# Nanobody variants against an AsnC/Lrp ligand-binding domain

The target was the transcription regulator AsnC/Lrp ligand binding domain-containing protein from Candidatus Lokiarchaeota archaeon.

Target sequence: MKLIIINIKMTECYIFLKIQTGFVEDAVLKLKEMEEVSEANVVTGSIDAIVKVQGDDIQMISNVILKRIHRIDGIERTSTHFIVPL

Starting nanobody, numbered sequentially: QVQLVESGGGSVQAGGSLRLSCAASGSISRFNYMAWFRQAPGKGREGVAVIKKDGSTRDAVKGRFTISQDNAKNTLYLQMNSLKPEDTAMYYCAADRVDFGDDYAFDPDIYLYWGQGTQVTVSS

The predicted pose of the binder on its target:
């Protein structure tokens, strides 16, 4: 049996979140519990939090991970920005 | 929890018109996106028209269909003109409270709330 080594490159994105007042801490804690979320931070400014997400491909992030994020109480708006490797 | 109920489907001859309605059990002003999708036998669910909270709309197929809403009646509409046999499908009303961005507006998998559908049959 020959071992096949596949170089798998994960797809990464930042998701900017607008979160309803009073829900920010709980929402960010739930985001941190997701295995696909590598960073989750409350930030100052016009948005409330920024998360970094990784998945197998764009479809995984868009169809699975983003939908799970949308079900977290308090999430009002998401803006997904895929990282372009240079 | 909001329930969506479609009505106005039926049988019509090619070239005819129908107006679909989607009544919501709660205020539709909470939704950032509302949309009509359709599903023909053996095919996937496809987007037909989308309306955003700000009233802007995105294209119904080739300009024949127009999406609109009446916030006072908590009702979404789809005006379907110049109907063709290929428009035969189950039509679904969908909605979501999250502003997830226009790139996802025609993705049926992103929407949380769905009606049970209303059948439209267009005979030649």

All structures and binding outcomes were computed, and none was checked by experiment.

## Variant 1: p.Val98Tyr, p.Phe100Ser, p.Asp109Trp

In the nanobody's CDR3 loop, Val98 lay against target His70 and Arg77, Phe100 also met His70, and Asp109 shared a backbone hydrogen bond with target Lys67. Replacing all three greatly reduced predicted binding relative to the starting design, the first incumbent. No reliable pose emerged. Added bulk or the loss of the ring at 100 could have been responsible.

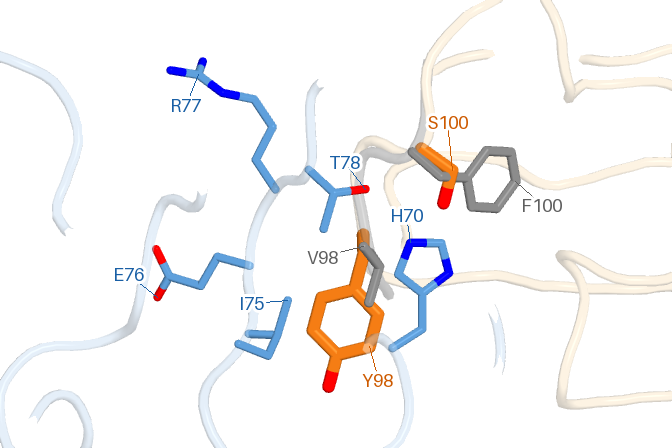
Mutations p.Val98Tyr and p.Phe100Ser overlaid on the incumbent's pose near target His70 and Arg77, with old side chains gray, new ones orange and target residues blue. These views use one predicted model apiece and draw its polar contacts as dashes; the discussion ignores those that don't recur across predictions.

## Variant 2: p.Tyr104Ala, p.Asp107Leu, p.Asp109Glu

Binder Tyr104 hydrogen-bonded to target Ser62 and rested on Ser62 and Leu66, all within a helical stretch. Asp107 grazed target Asn63, and Asp109 bonded to Lys67. The variant was a much poorer predicted binder and could not be placed with confidence. Stripping the ring from 104 was a plausible cause, although it was not isolated.

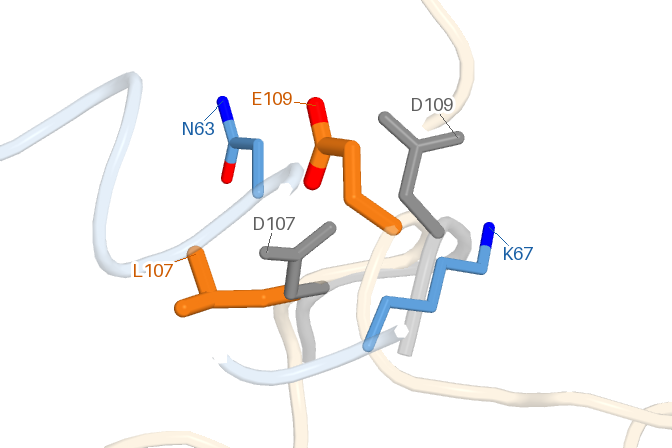
Mutations p.Asp109Glu and p.Asp107Leu beside target Asn63 and Lys67.

## Variant 3: p.Asp99His

Binder Asp99 paired its backbone with those of target strand residues Glu76 and Thr78, and lay against Arg77. With histidine, the modelled interaction became far weaker, and the pose was uncertain. A larger, mostly neutral ring may have suited the positively charged Arg77 less well than a carboxylate.

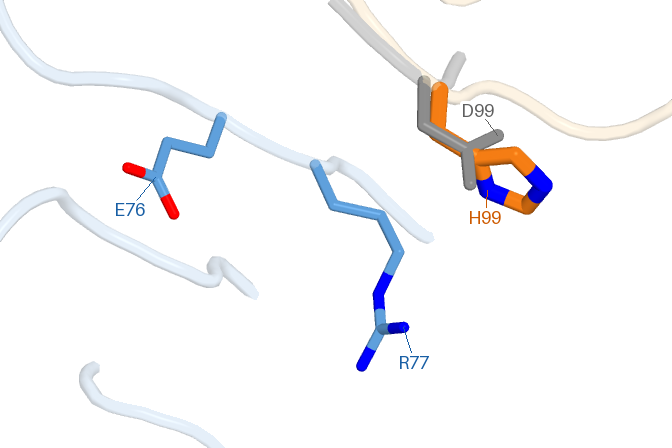
Mutation p.Asp99His overlaid on the incumbent's pose at target Glu76 and Arg77.

## Variant 4: p.Asp99Thr

The same aspartate, beside target Glu76, Arg77 and Thr78, became threonine, a small residue common in strands. Predicted binding fell sharply, again without a dependable pose. Bulk alone therefore seemed an unlikely explanation, whereas both replacements had removed the negative charge.

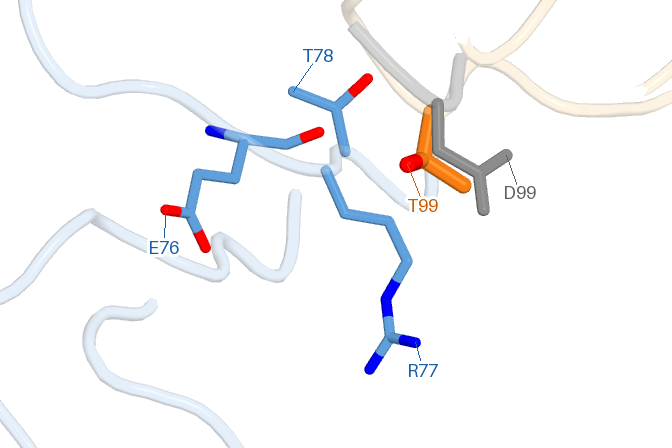
Mutation p.Asp99Thr overlaid on the incumbent's pose at target Glu76, Arg77 and Thr78.

## Variant 5: p.Gly101Ser, p.Asp103Leu, p.Tyr104Phe

Binder Gly101 and Asp103 had no persistent target contacts, while Tyr104 engaged target Ser62 and Leu66. Together, the mutations were predicted to strengthen binding, and this variant became the incumbent.

Ser101 hydrogen-bonded to the backbone of target Thr80, and Leu103 reached target Phe82. Phe104 gave up the bond to Ser62 but nestled against Ser62, Leu66, Thr80 and Phe82. Binder Asp107 now bonded to Ser62, and Asp109 lost its backbone bond to Lys67. Nonpolar coverage between helix and strand and the new polar anchor may both have helped.

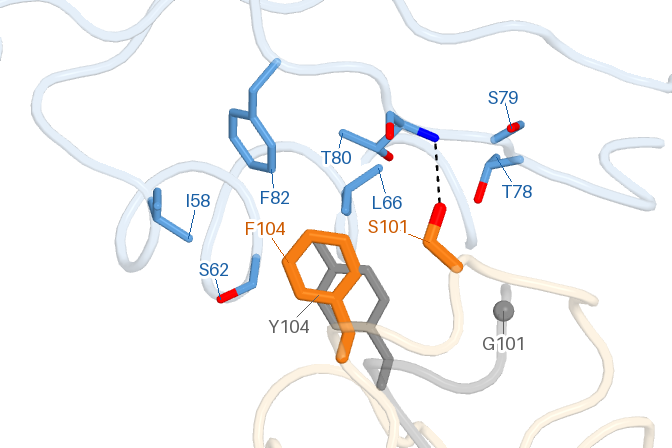
Mutations p.Tyr104Phe and p.Gly101Ser among target Ser62, Leu66, Thr80 and Phe82.

## Variant 6: p.Ile110Phe

Binder Ile110 sat on target helix residues Leu66 and His70. Phenylalanine made the design far inferior by the score. The ring kept those partners and added Lys67, and other gains included a salt bridge from binder Asp99 to target Arg77. However, binder Ser101, Asp107 and Asp109 lost their hydrogen bonds to target Thr80, Ser62 and Asn63, respectively. The larger side chain probably pushed the loop out of its preferred fit.

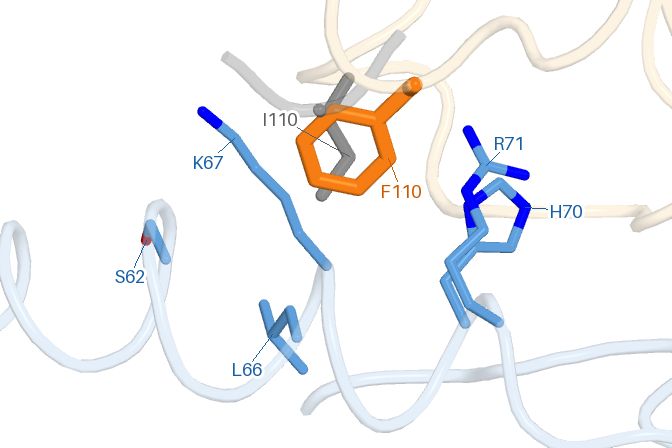
Mutation p.Ile110Phe against target Leu66, Lys67 and His70.

## Variant 7: p.Asp96Asn, p.Ser101Gly, p.Phe104Ser

Binder Asp96 only brushed target His70, Ser101 bonded to the Thr80 backbone, and Phe104 covered the patch around Leu66 and Phe82. The modelled interaction weakened greatly, leaving no trustworthy pose. Removing a hydroxyl anchor and an aromatic ring together was a likely cause, and the effect at 96 could not be separated.

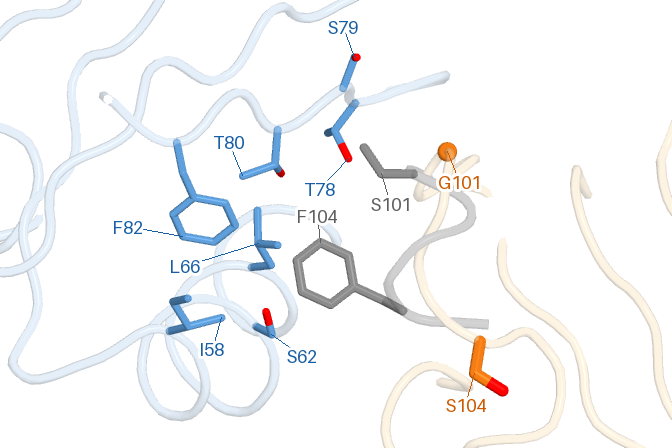
Mutations p.Phe104Ser and p.Ser101Gly near target Ser62, Leu66, Thr80 and Phe82.

## Variant 8: p.Asp107Gln

Binder Asp107, hydrogen-bonded to target Ser62, was exchanged for the longer, neutral glutamine. The result was a better predicted binder and replaced the incumbent. Gln107 made only glancing contact with target Ser62 and Asn63, so the contacts did not explain the gain. Removing a charge that was costly to desolvate was one possibility.

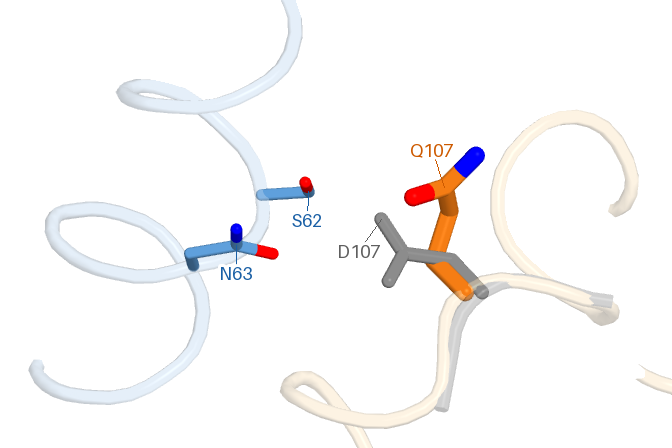
Mutation p.Asp107Gln beside target Ser62 and Asn63.

## Variant 9: p.Phe100Ser, p.Leu103Phe, p.Asp109Lys

Binder Phe100 rested on target His70 and Leu103 on Phe82, while Asp109 touched and hydrogen-bonded to Asn63. Predicted binding was greatly reduced.

Ser100 scarcely reached His70, and Phe103 left Phe82 to skim target Ile58 and Ser62. Lys109 kept the Asn63 bond and lay against Leu66 and the like-charged Lys67. Binder Asp96 and Ile110 gained polar links to target Arg71, but Val98, Phe104 and Ile110 lost contact with Arg77, Phe82 and His70, respectively. Looser packing may have outweighed the gains.

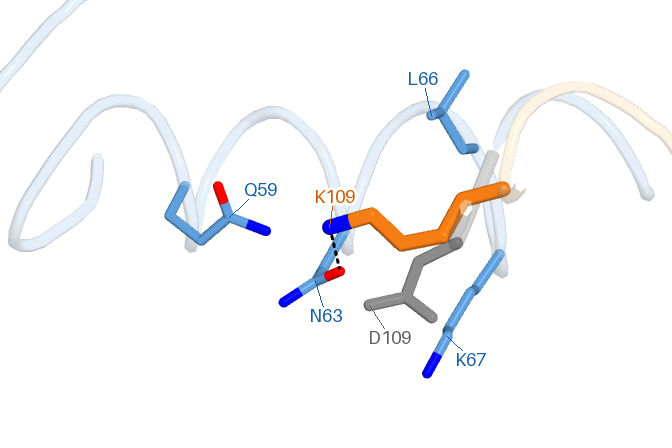
Mutation p.Asp109Lys near target Asn63, Leu66 and Lys67.

## Variant 10: p.Val98Lys

Binder Val98 sat against target His70 and Arg77. Lysine was predicted to weaken binding substantially. It hydrogen-bonded to the backbones of target His70, Ile72 and Ile75, but the pose shifted. Although some contacts appeared elsewhere, binder Phe104 left target Phe82 and Asp109 left Asn63. A long, positive side chain apparently fitted this basic region only by moving the whole loop.

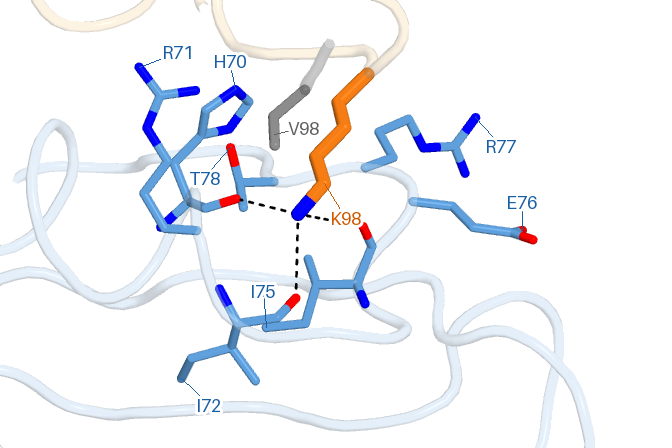
Mutation p.Val98Lys among target His70, Ile72, Ile75 and Arg77.

## Variant 11: p.Phe100Arg

Binder Phe100, whose partner was target His70, became arginine. This variant was far inferior by the score and yielded no convincing pose. A flexible cation was probably a poor substitute for an aromatic ring on a surface already carrying lysine and arginines.

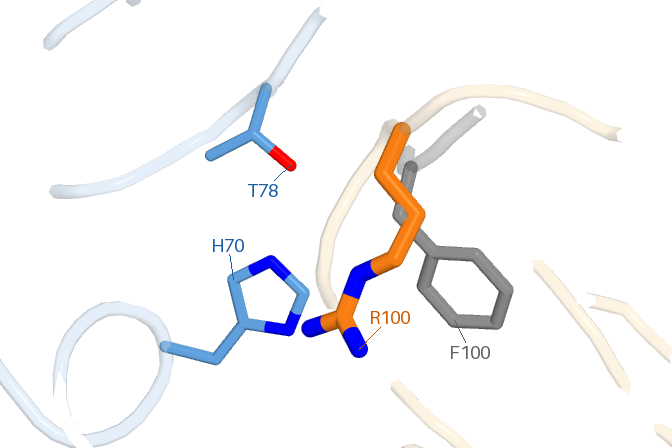
Mutation p.Phe100Arg overlaid on the incumbent's pose at target His70 and Thr78.

## Variant 12: p.Phe104Val

Binder Phe104 spanned target Ser62 and Leu66 on the helix and Thr80 and Phe82 on the strand. With valine, the modelled interaction was much weaker. Val104 reached only the helix residues, binder Ser101 lost its bond to Thr80, and Val98 lost contact with target Arg77. The position appeared to need size as well as hydrophobicity, consistent with the variants containing alanine or serine there.

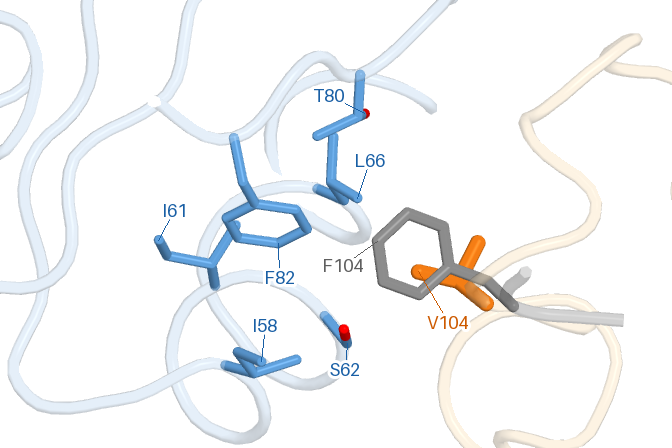
Mutation p.Phe104Val among target Ser62, Leu66, Thr80 and Phe82.

## Variant 13: p.Ser101Gly

Binder Ser101 paired backbones with target Thr78 and hydrogen-bonded to the Thr80 backbone. Restoring glycine alone reduced predicted binding. Gly101 kept neither bond and only grazed Thr78. Serine thus contributed in its own right, probably by supplying a hydroxyl and limiting the loop's flexibility.

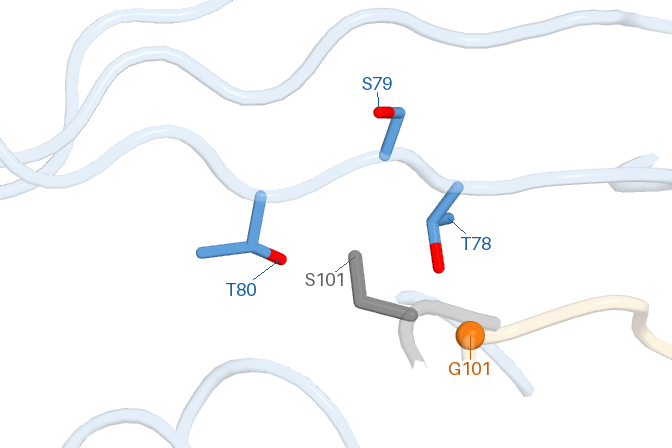
Mutation p.Ser101Gly along target Thr78, Ser79 and Thr80.

## Variant 14: p.Val98Tyr, p.Leu103Tyr, p.Asp109Thr

Binder Val98 contacted target His70 and Arg77, Leu103 met Phe82, and Asp109 bonded to Asn63. The combination was a far poorer predicted binder, with an unresolved pose. Crowding at 98 would agree with the earlier tyrosine and lysine variants, but either other mutation could have contributed.

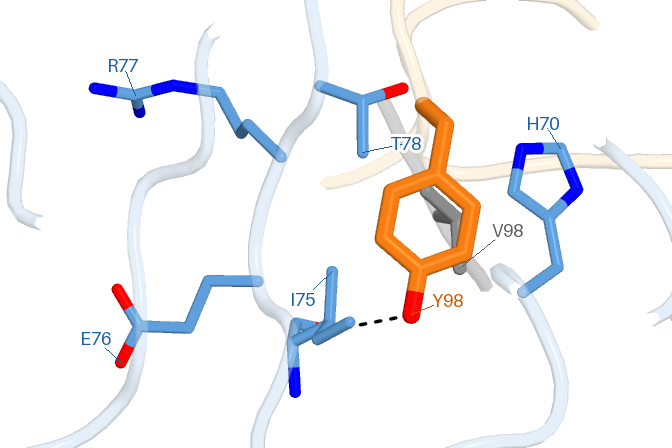
Mutation p.Val98Tyr near target His70, Ile75 and Arg77.

## Variant 15: p.Asp99Asn

Binder Asp99 still paired with target Glu76 and Thr78 and lay against Arg77. Asparagine, nearly identical in shape, was predicted to weaken binding severely, and no firm pose was found. Together with histidine and threonine, this pointed to the carboxylate itself, which may have attracted Arg77 or helped shape the loop.

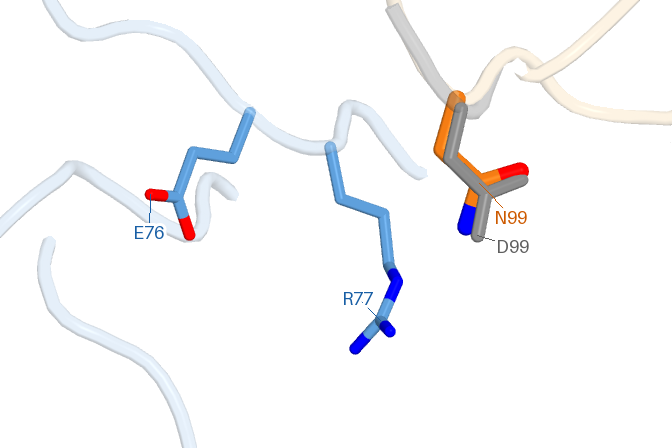
Mutation p.Asp99Asn overlaid on the incumbent's pose at target Glu76 and Arg77.

## Variant 16: p.Phe100Leu

Leucine replaced binder Phe100, which lay against target His70. Predicted binding dropped steeply, and the variant could not be reliably positioned. Because leucine preserved nonpolar character, the result suggested that His70 was best met by a flat aromatic face.

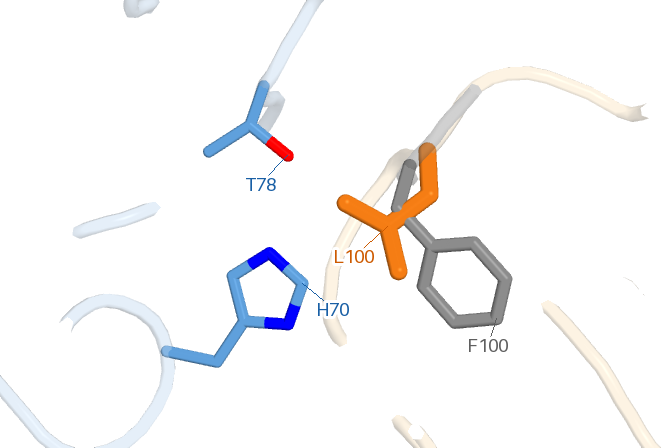
Mutation p.Phe100Leu overlaid on the incumbent's pose at target His70 and Thr78.

## Variant 17: p.Ile110Gly

Binder Ile110 rested on target Leu66 and His70, and glycine removed its side chain altogether. The modelled interaction became stronger, making this variant the incumbent.

Gly110 had only faint contact with target Leu66 and Arg71. However, binder Asp96 formed a salt bridge with Arg71, Phe104 reached target Ile65, and Asp109 settled on Leu66. Binder Val98 lost contact with Arg77, Phe104 with Phe82, and Asp109 lost its Asn63 bond. Less bulk or greater backbone freedom may have let the loop sit better on the helix, matching the opposite effect of phenylalanine.

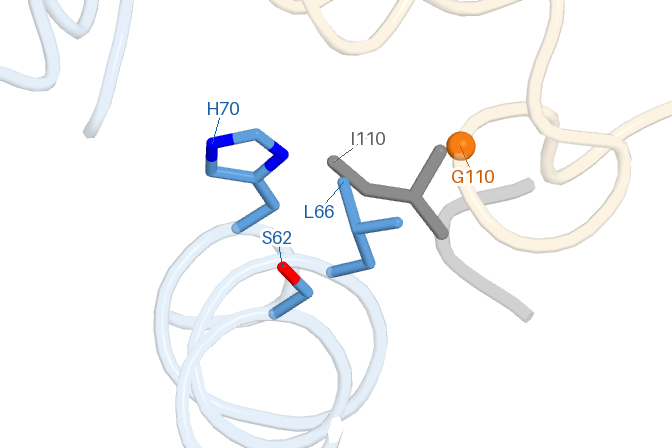
Mutation p.Ile110Gly near target Ser62, Leu66 and His70.

## Variant 18: p.Ser101Gly, p.Leu103Arg, p.Gly110Ile

Binder Ser101 bonded to target Thr78 and Thr80, Leu103 skimmed Thr80 and Phe82, and Gly110 skimmed Leu66 and Arg71. The variant was far inferior by the score and had no well-defined pose. It reinstated two residues that had each fared worse in single comparisons, so the role of Arg103 remained unclear.

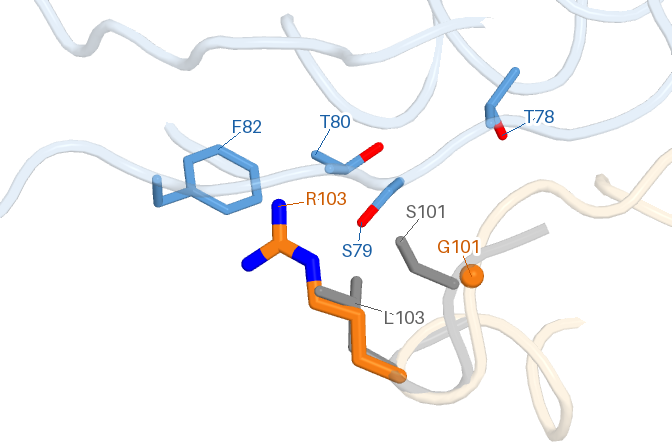
Mutations p.Ser101Gly and p.Leu103Arg overlaid on the incumbent's pose near target Thr78, Thr80 and Phe82.

## Final design and target preferences

Variant 17 was the best design overall, carrying p.Gly101Ser, p.Asp103Leu, p.Tyr104Phe, p.Asp107Gln and p.Ile110Gly. It was a far better predicted binder than the start, with a confidently modelled interface.

Final sequence: QVQLVESGGGSVQAGGSLRLSCAASGSISRFNYMAWFRQAPGKGREGVAVIKKDGSTRDAVKGRFTISQDNAKNTLYLQMNSLKPEDTAMYYCAADRVDFSDLFAFQPDGYLYWGQGTQVTVSS

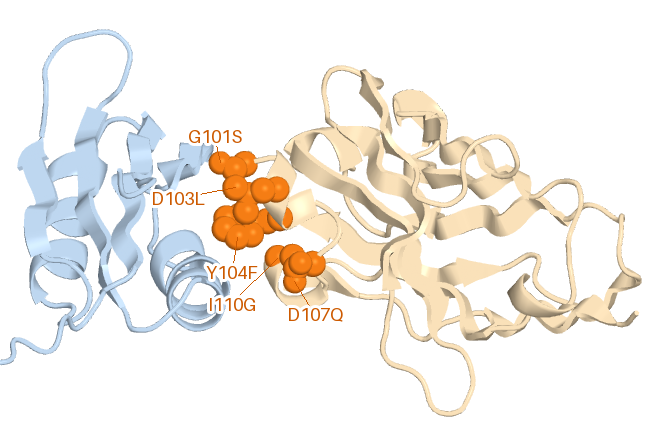
The final complex, with the target pale blue, the binder pale orange and side chains differing from the start shown as orange spheres.

The predictions favored a CDR3 that engaged both the target's strand and its neighboring helix. Along the strand, they favored binder Asp99 beside target Arg77, paired with the Glu76 and Thr78 backbones, and Ser101 bonded to Thr78 and Thr80. Target His70 was best met by compact Val98 and aromatic Phe100, while Phe104 covered target Ser62, Ile65, Leu66 and Thr80.

Binder Asp96 and Asp109 formed salt bridges with target Arg71 and Lys67, respectively, and binder Leu112 rested on Arg71. Neither acid was mutated alone, so their importance was less certain, as was that of Leu103. Neutral glutamine was preferred to aspartate at binder position 107, and glycine to larger residues at 110.

The predictions argued against long or bulky side chains at binder positions 98 and 110, losing the charge at 99, glycine at 101, and removing the ring at 100 or 104. Added contacts were not favored when they came at the expense of the loop's fit elsewhere.